Nanobody design against a bacterial GyrI-like domain

The target was a bacterial protein containing a GyrI-like small molecule binding domain, and the sequence used may be only one domain of it.

Target sequence: MANNIYGVINKTIPQLRCAKARDIGSRYHNQAIIYLLEKWLPNSGEKLGDFPPIFHYVNVGTSVKPEQMITDVYLPLLDH

Starting nanobody (VHH, 125 residues): QVQLQESGGGLVQPGGSLRLSCAASGFTVSKRTMGWFRQAPGKEREFVAASIAILGITNYADSVKGRFTISTDNAKNTVYLQMNSLNSGDTAVYYCAAAKYITFEMAKQEKYDYWGQGTQVTVSS

In silico complex, binder last:
Amino acid sequence: MANNIYGVINKTIPQLRCAKARDIGSRYHNQAIIYLLEKWLPNSGEKLGDFPPIFHYVNVGTSVKPEQMITDVYLPLLDH
Amino acid sequence: QVQLQESGGGLVQPGGSLRLSCAASGFTVSKRTMGWFRQAPGKEREFVAASIAILGITNYADSVKGRFTISTDNAKNTVYLQMNSLNSGDTAVYYCAAAKYITFEMAKQEKYDYWGQGTQVTVSS
Repeated sequence: MANNIYGVINKTIPQLRCAKARDIGSRYHNQAIIYLLEKWLPNSGEKLGDFPPIFHYVNVGTSVKPEQMITDVYLPLLDH
Repeated sequence: QVQLQESGGGLVQPGGSLRLSCAASGFTVSKRTMGWFRQAPGKEREFVAASIAILGITNYADSVKGRFTISTDNAKNTVYLQMNSLNSGDTAVYYCAAAKYITFEMAKQEKYDYWGQGTQVTVSS
């Protein structure tokens, strides 16, 4: 295909053990990831894994108001 | 044991370029807030640039935006500061710093727990 303008590739994402937090509100404020990294992780007994954090935008669409946006943040952890 | 070692400083003419390196041991640089600060004689230490590589976040002081670039080589566990278009105001001792965890207050030197010894950059004709 001659129009791979985004450099699409096939990639397998590994099975990840994560801390998860649900952020309700504008995606531009990023409160759950800040909480996970600055407050939760240092007090958790866990260590940050090698895979980057994953943001799942649970609801999208033209009618979703900022205060109604739901983002699930997954913070990959280091195994033991 | 956390250690940070800066290198790459030196004497350079105005308009020139230098690349500073910060080799780290005892932790993974991409998983921490990493920063560059500088201190000129008679002045307070000031923020230059910082990154949180695992999040793809960088931050720069206004005085260096567009001229300096922070980057990371994970294989070497090293953070770089590419400094272009240098002028006399850039003359200082440059320090690499690391937070114990991640902080989004990247310009606040009190949020950094580990510091290198510094490398001198001198810009003169």

The site comprised a helical face bearing target Ile34, Leu37, Glu38 and Pro42, and a loop running from Leu48 to Pro53. Numbering is sequential along each chain and follows no antibody scheme. All structures and binding effects here were computed, not measured, and may be mistaken.

The starting binder met the helical face with Tyr101, Ile102 and Phe104 of CDR3, and the loop with Lys31 of CDR1 and Ile54 of CDR2. Leu55, also in CDR2, touched both. Each trial was built on and compared with the best design so far, called the reference.

Trial 1. Where Y101F+F104H was made, predicted affinity slipped. In the reference, binder Tyr101 lay against target Pro42, while Phe104 covered Ile34, Leu37 and Glu38 and hydrogen-bonded to Glu38 through its backbone. The variant could not be placed reliably, so its contacts were unknown. Histidine may have been too polar for this patch, though the lost tyrosine hydroxyl could also have mattered.

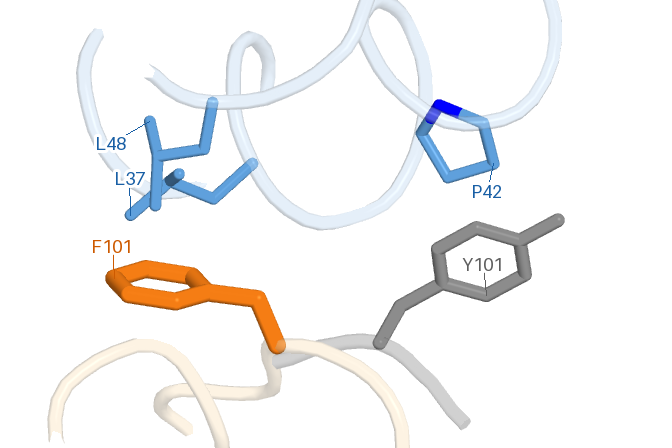
Y101F overlaid on the reference pose near target Leu37, Pro42 and Leu48, with the old side chain gray, the new one orange and target residues blue. The close-ups each come from a single predicted structure, whose polar contacts are dashed; only those that persist from model to model count as bonds in the text.

Trial 2. Carrying K31T+E105R, the binder was predicted to be impaired relative to the reference. Its Lys31 had formed a salt bridge with target Asp50, hydrogen-bonded to the Leu48 backbone and rested against both residues. Glu105 had only grazed Glu38. No dependable pose emerged, but threonine lacks the reach and charge for that salt bridge.

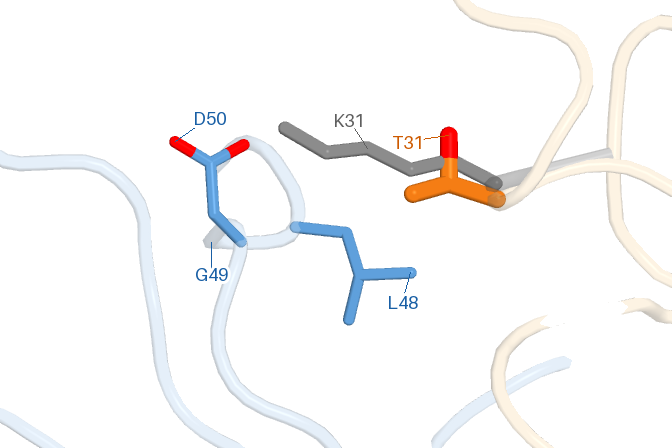
K31T overlaid on the reference pose beside target Leu48, Gly49 and Asp50.

Trial 3. Against the target, the L55F+F104W form performed worse than the reference in the prediction. Binder Leu55 had spanned target Leu37 and Pro53, and Phe104 also met Leu37. Enlarging both may have crowded that area, although the pose was too uncertain to show it.

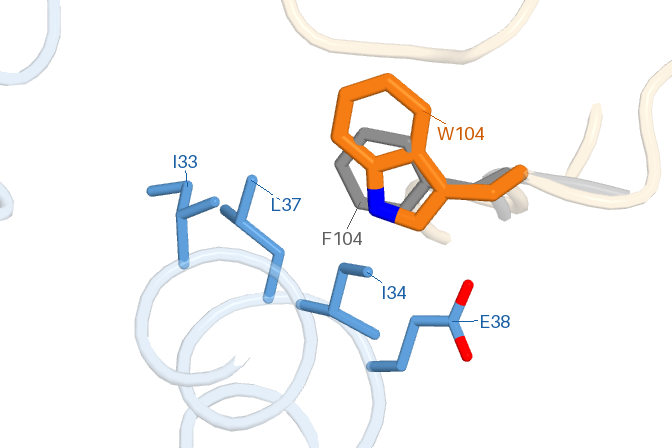
F104W overlaid on the reference pose beside target Ile33, Ile34, Leu37 and Glu38.

Trial 4. L55M+F104W left the binder's predicted hold looser than that of the reference. Flexible methionine is a milder replacement for leucine, yet the binding mode was again unresolved. Suspicion fell on the shared Trp104, without clearing Met55.

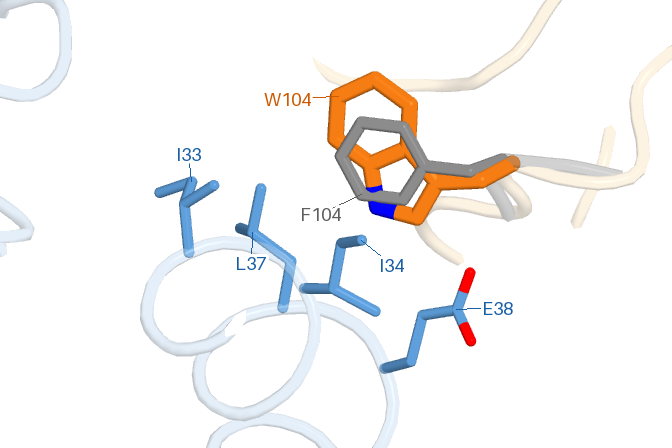
F104W superimposed on the reference pose, with target Ile33, Ile34, Leu37 and Glu38.

Trial 5. Where F104W+E105R was made, computed affinity dropped. Arginine at binder position 105 could in principle pair with target Glu38, but no reliable pose supported this. Tryptophan had now lost with three different partners, suggesting that it fitted the helix less well than phenylalanine.

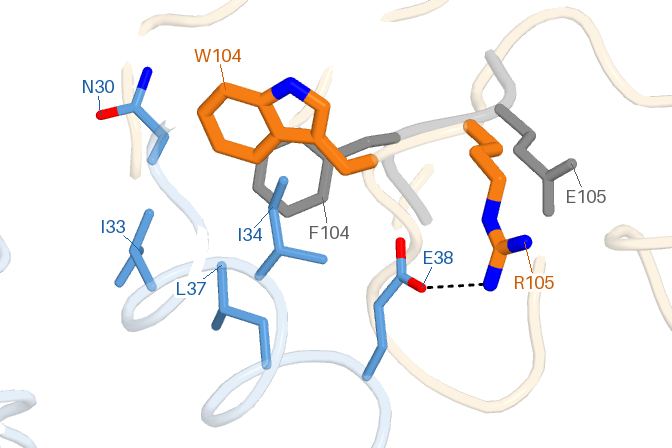
F104W+E105R with target Asn30, Ile33, Ile34, Leu37 and Glu38.

Trial 6. With L55H+Y101L, the binder was expected to bind less well than the reference. Histidine put a polar ring where leucine had touched target Leu37 and Pro53, and Leu101 removed the aromatic face from Pro42. Either could have cost nonpolar contact, but the variant's placement was uncertain.

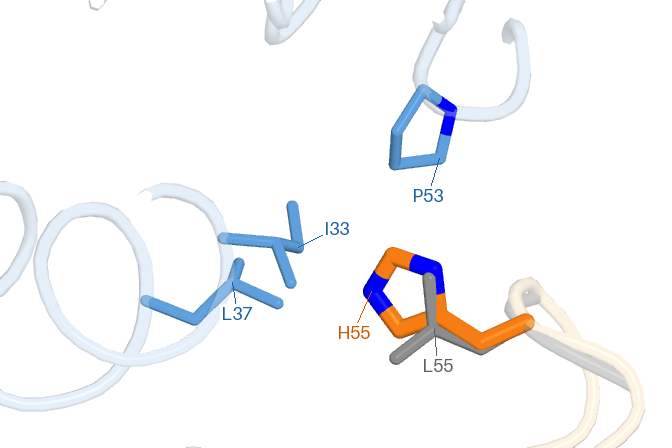
L55H overlaid on the reference pose near target Ile33, Leu37 and Pro53.

Trial 7. The L55M+I102W form fell short of the reference in modelled binding. Both original binder residues had leaned on target Leu37. The replacements stayed hydrophobic, so shape may have been the difficulty, though no trustworthy pose was available to check.

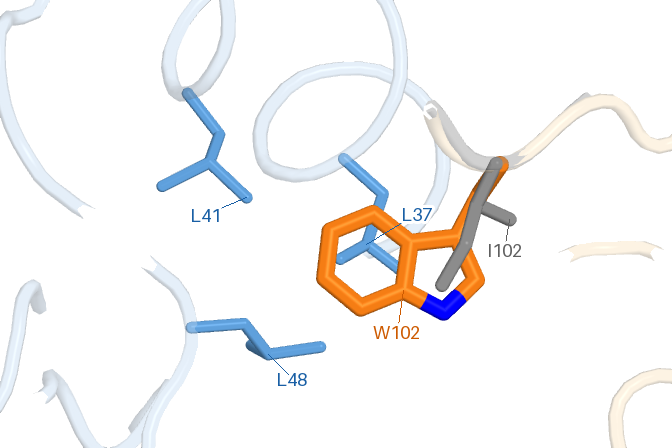
I102W overlaid on the reference pose near target Leu37, Leu41 and Leu48.

Trial 8. Y101L+D113A loosened the predicted hold relative to the reference and left the pose in doubt. Binder Asp113, in CDR3, had made no lasting contact with the target. Losing the ring at 101 was thus the likelier cause, since aromatic rings stack well on prolines such as target Pro42.

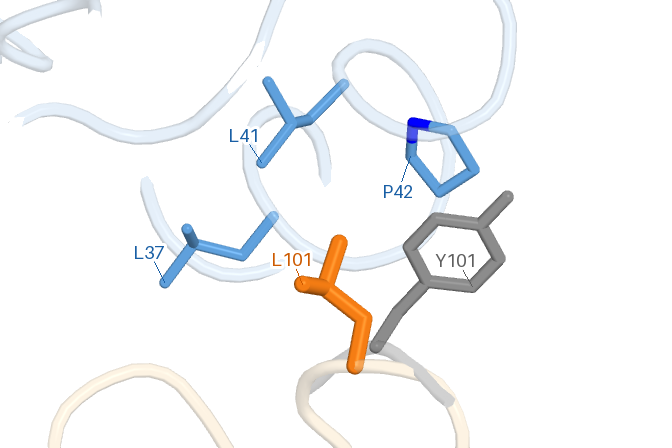
Y101L with target Leu37, Leu41 and Pro42.

Trial 9. Where I102M+T103N was made, predicted affinity declined. Binder Ile102 had sat against target Leu37, while Thr103 only brushed Glu38. Both are beta-branched and may have helped shape CDR3, but without a credible pose this remained a guess.

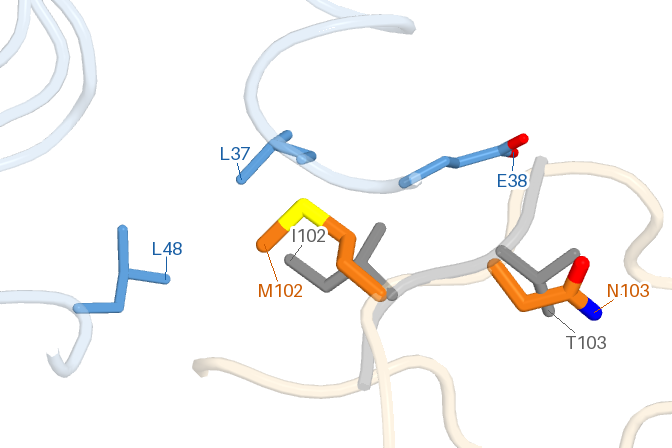
I102M+T103N overlaid on the reference pose near target Leu37, Glu38 and Leu48.

Trial 10. Carrying L55Y+I102N, the binder was computed to be weaker than the reference. Two aliphatic neighbors of target Leu37 became a bulky phenol and a polar amide. The new contacts could not be established, though both changes plausibly disturbed the hydrophobic fit.

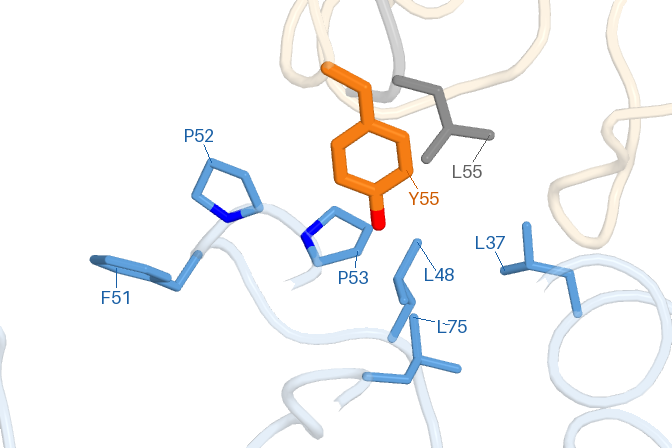
L55Y with target Leu37, Leu48, Phe51, Pro52, Pro53 and Leu75.

Trial 11. Against the target, the K31E+Y101N form was predicted to do worse than the reference. Glutamate reversed the binder charge facing target Asp50, and asparagine removed the ring from Pro42. Repulsion and lost packing were both reasonable explanations, but the complex was not modelled with confidence.

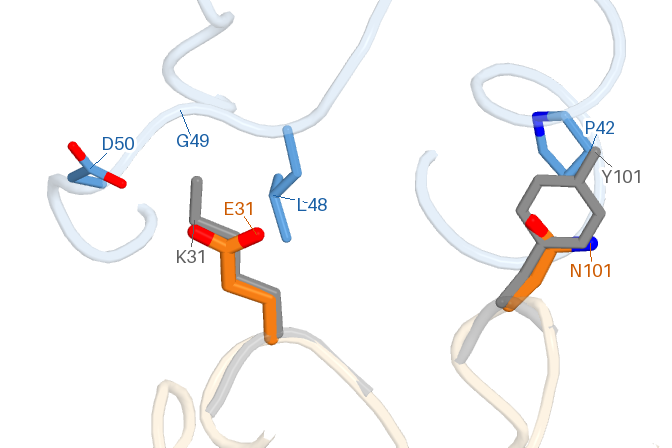
K31E+Y101N overlaid on the reference pose near target Pro42, Leu48, Gly49 and Asp50.

Trial 12. I102G+F104H left the expected grip weaker than that of the reference. Glycine removed one binder side chain from target Leu37, and histidine made another more polar. No settled pose resulted, and added flexibility in CDR3 may have compounded the loss.

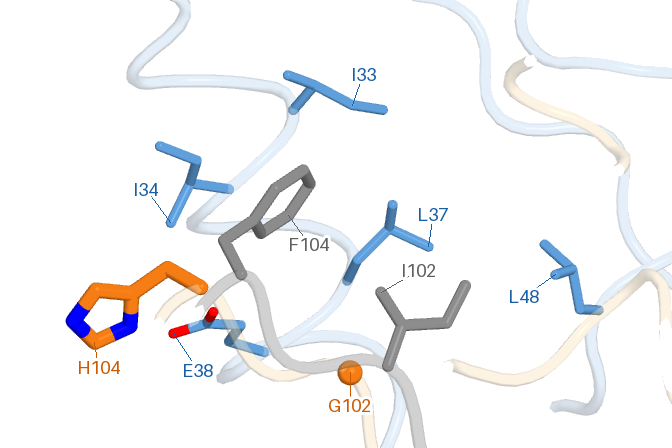
I102G+F104H overlaid on the reference pose near target Ile33, Ile34, Leu37, Glu38 and Leu48.

Trial 13. Where Y101L+F104R was made, modelled affinity fell. The binder gave up both rings that had faced the helical surface, and its placement became unclear. Any attraction between Arg104 and target Glu38 apparently did not offset the lost packing.

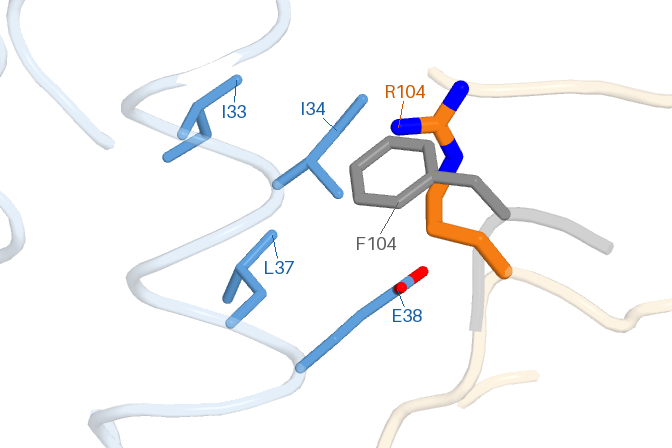
F104R with target Ile33, Ile34, Leu37 and Glu38.

Trial 14. Carrying Y101W+F104D, the binder was predicted to be poorer than the reference. Aspartate put a negative charge where Phe104 had met the nonpolar target Ile34 and Leu37 and the acidic Glu38. That seemed the larger mismatch, but no firm pose emerged, and Trp101 could not be judged separately.

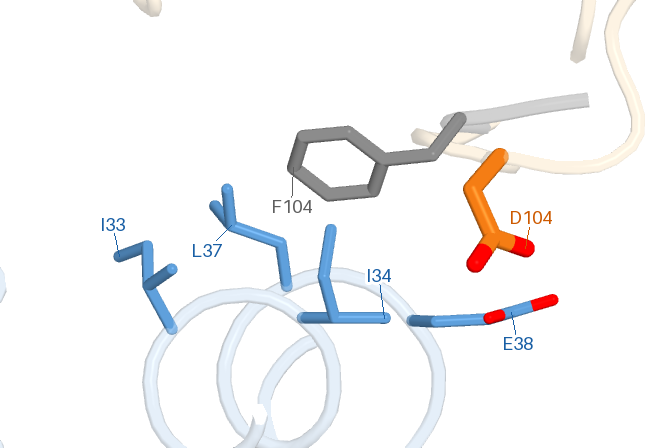
F104D with target Ile33, Ile34, Leu37 and Glu38.

Trial 15. Against the target, the T28D+I54Y form performed far better than the reference in the prediction. Binder Ile54 had touched target Leu48 and Pro52. Tyrosine kept both, extended to Pro53 and the strand residue Leu75, and hydrogen-bonded to the Phe51 backbone. Position 28, in CDR1, made no persistent contact before or after. The contacts therefore pointed to Tyr54, whose ring suits a proline-rich surface, though it was not tested alone. Both mutations were carried into the new reference.

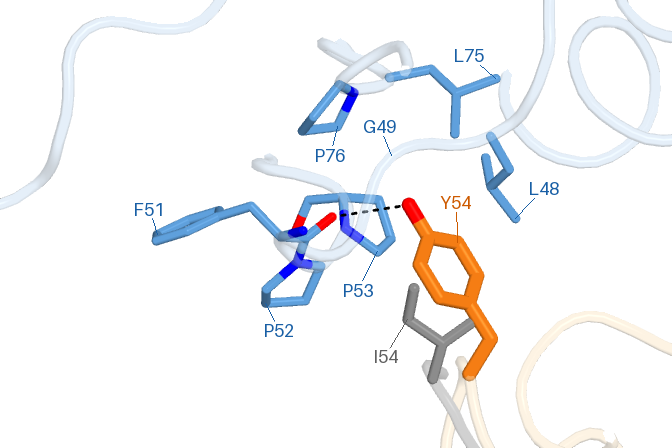
I54Y with target Leu48, Gly49, Phe51, Pro52, Pro53, Leu75 and Pro76.

Trial 16. T103S+D113A left the predicted hold tighter than that of the reference. Binder Ser103 skimmed target Glu38 as threonine had, and position 113 still had no stable target contact, so the contacts did not explain the gain. Both mutations were kept, including the D113A that had been part of a losing pair in trial 8.

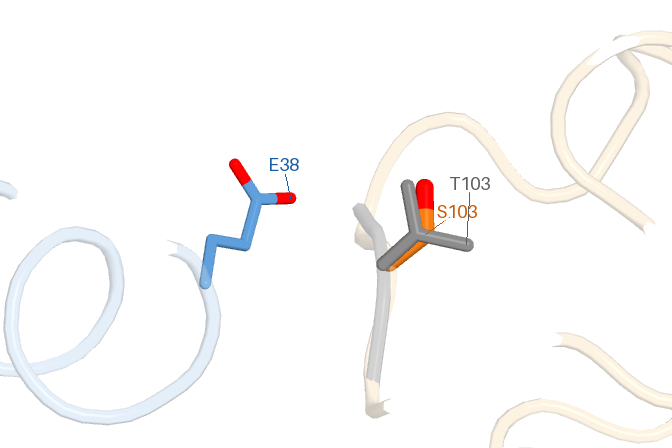
T103S beside target Glu38.

Trial 17. Where R32K+Y54I was made, predicted affinity fell steeply, and the pose became unreliable. Binder Arg32, in CDR1, had not engaged the target consistently. Isoleucine is shorter than tyrosine and has no hydroxyl, so the reversion probably gave up the reach to target Pro53 and Leu75 and the bond to Phe51. A structural role for Arg32 could not be excluded.

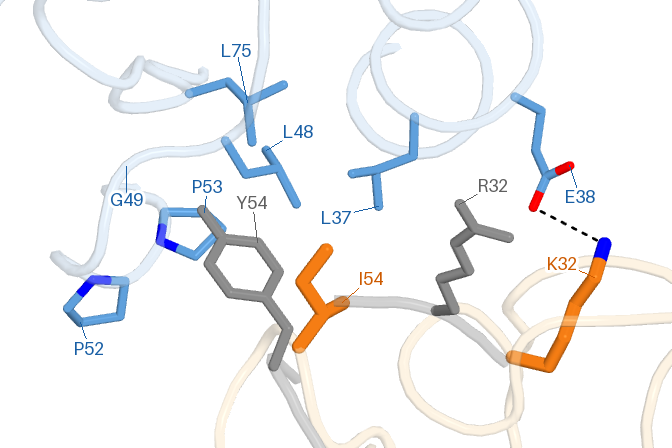
R32K+Y54I with target Leu37, Glu38, Leu48, Gly49, Pro52, Pro53 and Leu75.

Trial 18. Carrying Y54F+Y101G, the binder was predicted to be greatly impaired relative to the reference. Phe54 still lay against target Leu48, Pro52 and Pro53, but lost Leu75 and the Phe51 hydrogen bond, while Gly101 no longer held Pro42. Binder Asp28 also ceased to sit near the like-charged target Asp50, which did not make up the loss. The missing hydroxyl and the missing ring may both have contributed.

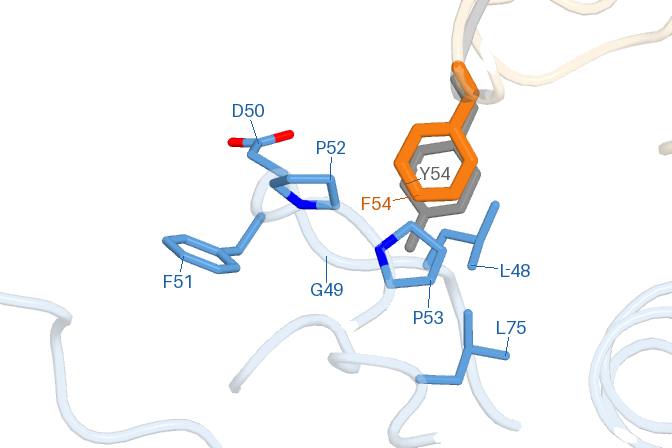
Y54F with target Leu48, Gly49, Asp50, Phe51, Pro52, Pro53 and Leu75.

The best design overall came from trial 16 and carried T28D+I54Y+T103S+D113A. It was predicted to bind far better than the starting nanobody, with moderate confidence in the modelled interface.

Final sequence: QVQLQESGGGLVQPGGSLRLSCAASGFDVSKRTMGWFRQAPGKEREFVAASIAYLGITNYADSVKGRFTISTDNAKNTVYLQMNSLNSGDTAVYYCAAAKYISFEMAKQEKYAYWGQGTQVTVSS

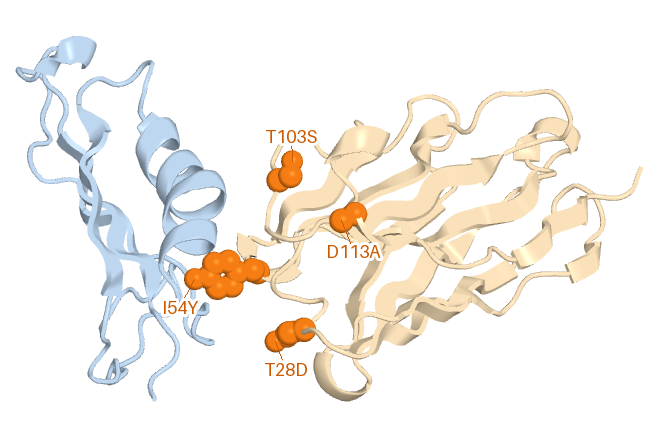
The final complex, with the target pale blue, the binder pale orange and side chains that differ from the start as orange spheres.

At the target's loop, the predictions favored tyrosine at binder position 54, with a ring to cover Leu48, Pro52 and Pro53, the length to reach Leu75, and a hydroxyl for the Phe51 backbone. They also favored a long, positive Lys31 facing target Asp50 and the Leu48 backbone. Binder Asp28 lay close to Asp50 in the final model, so its charge was a possible liability despite being retained.

On the helical face, they favored aliphatic Leu55 and Ile102 against target Leu37, Tyr101 on Pro42, and Phe104 across Ile34, Leu37 and Glu38, with its backbone bond to Glu38. Ser103 and Ala113 helped as a pair, for reasons that stayed unclear. Because mutations always came in pairs, these single-position preferences remain inferences. The predictions argued against removing or reversing the charge at 31, against replacing either tyrosine, and against bulkier, more flexible, polar or charged side chains around target Leu37.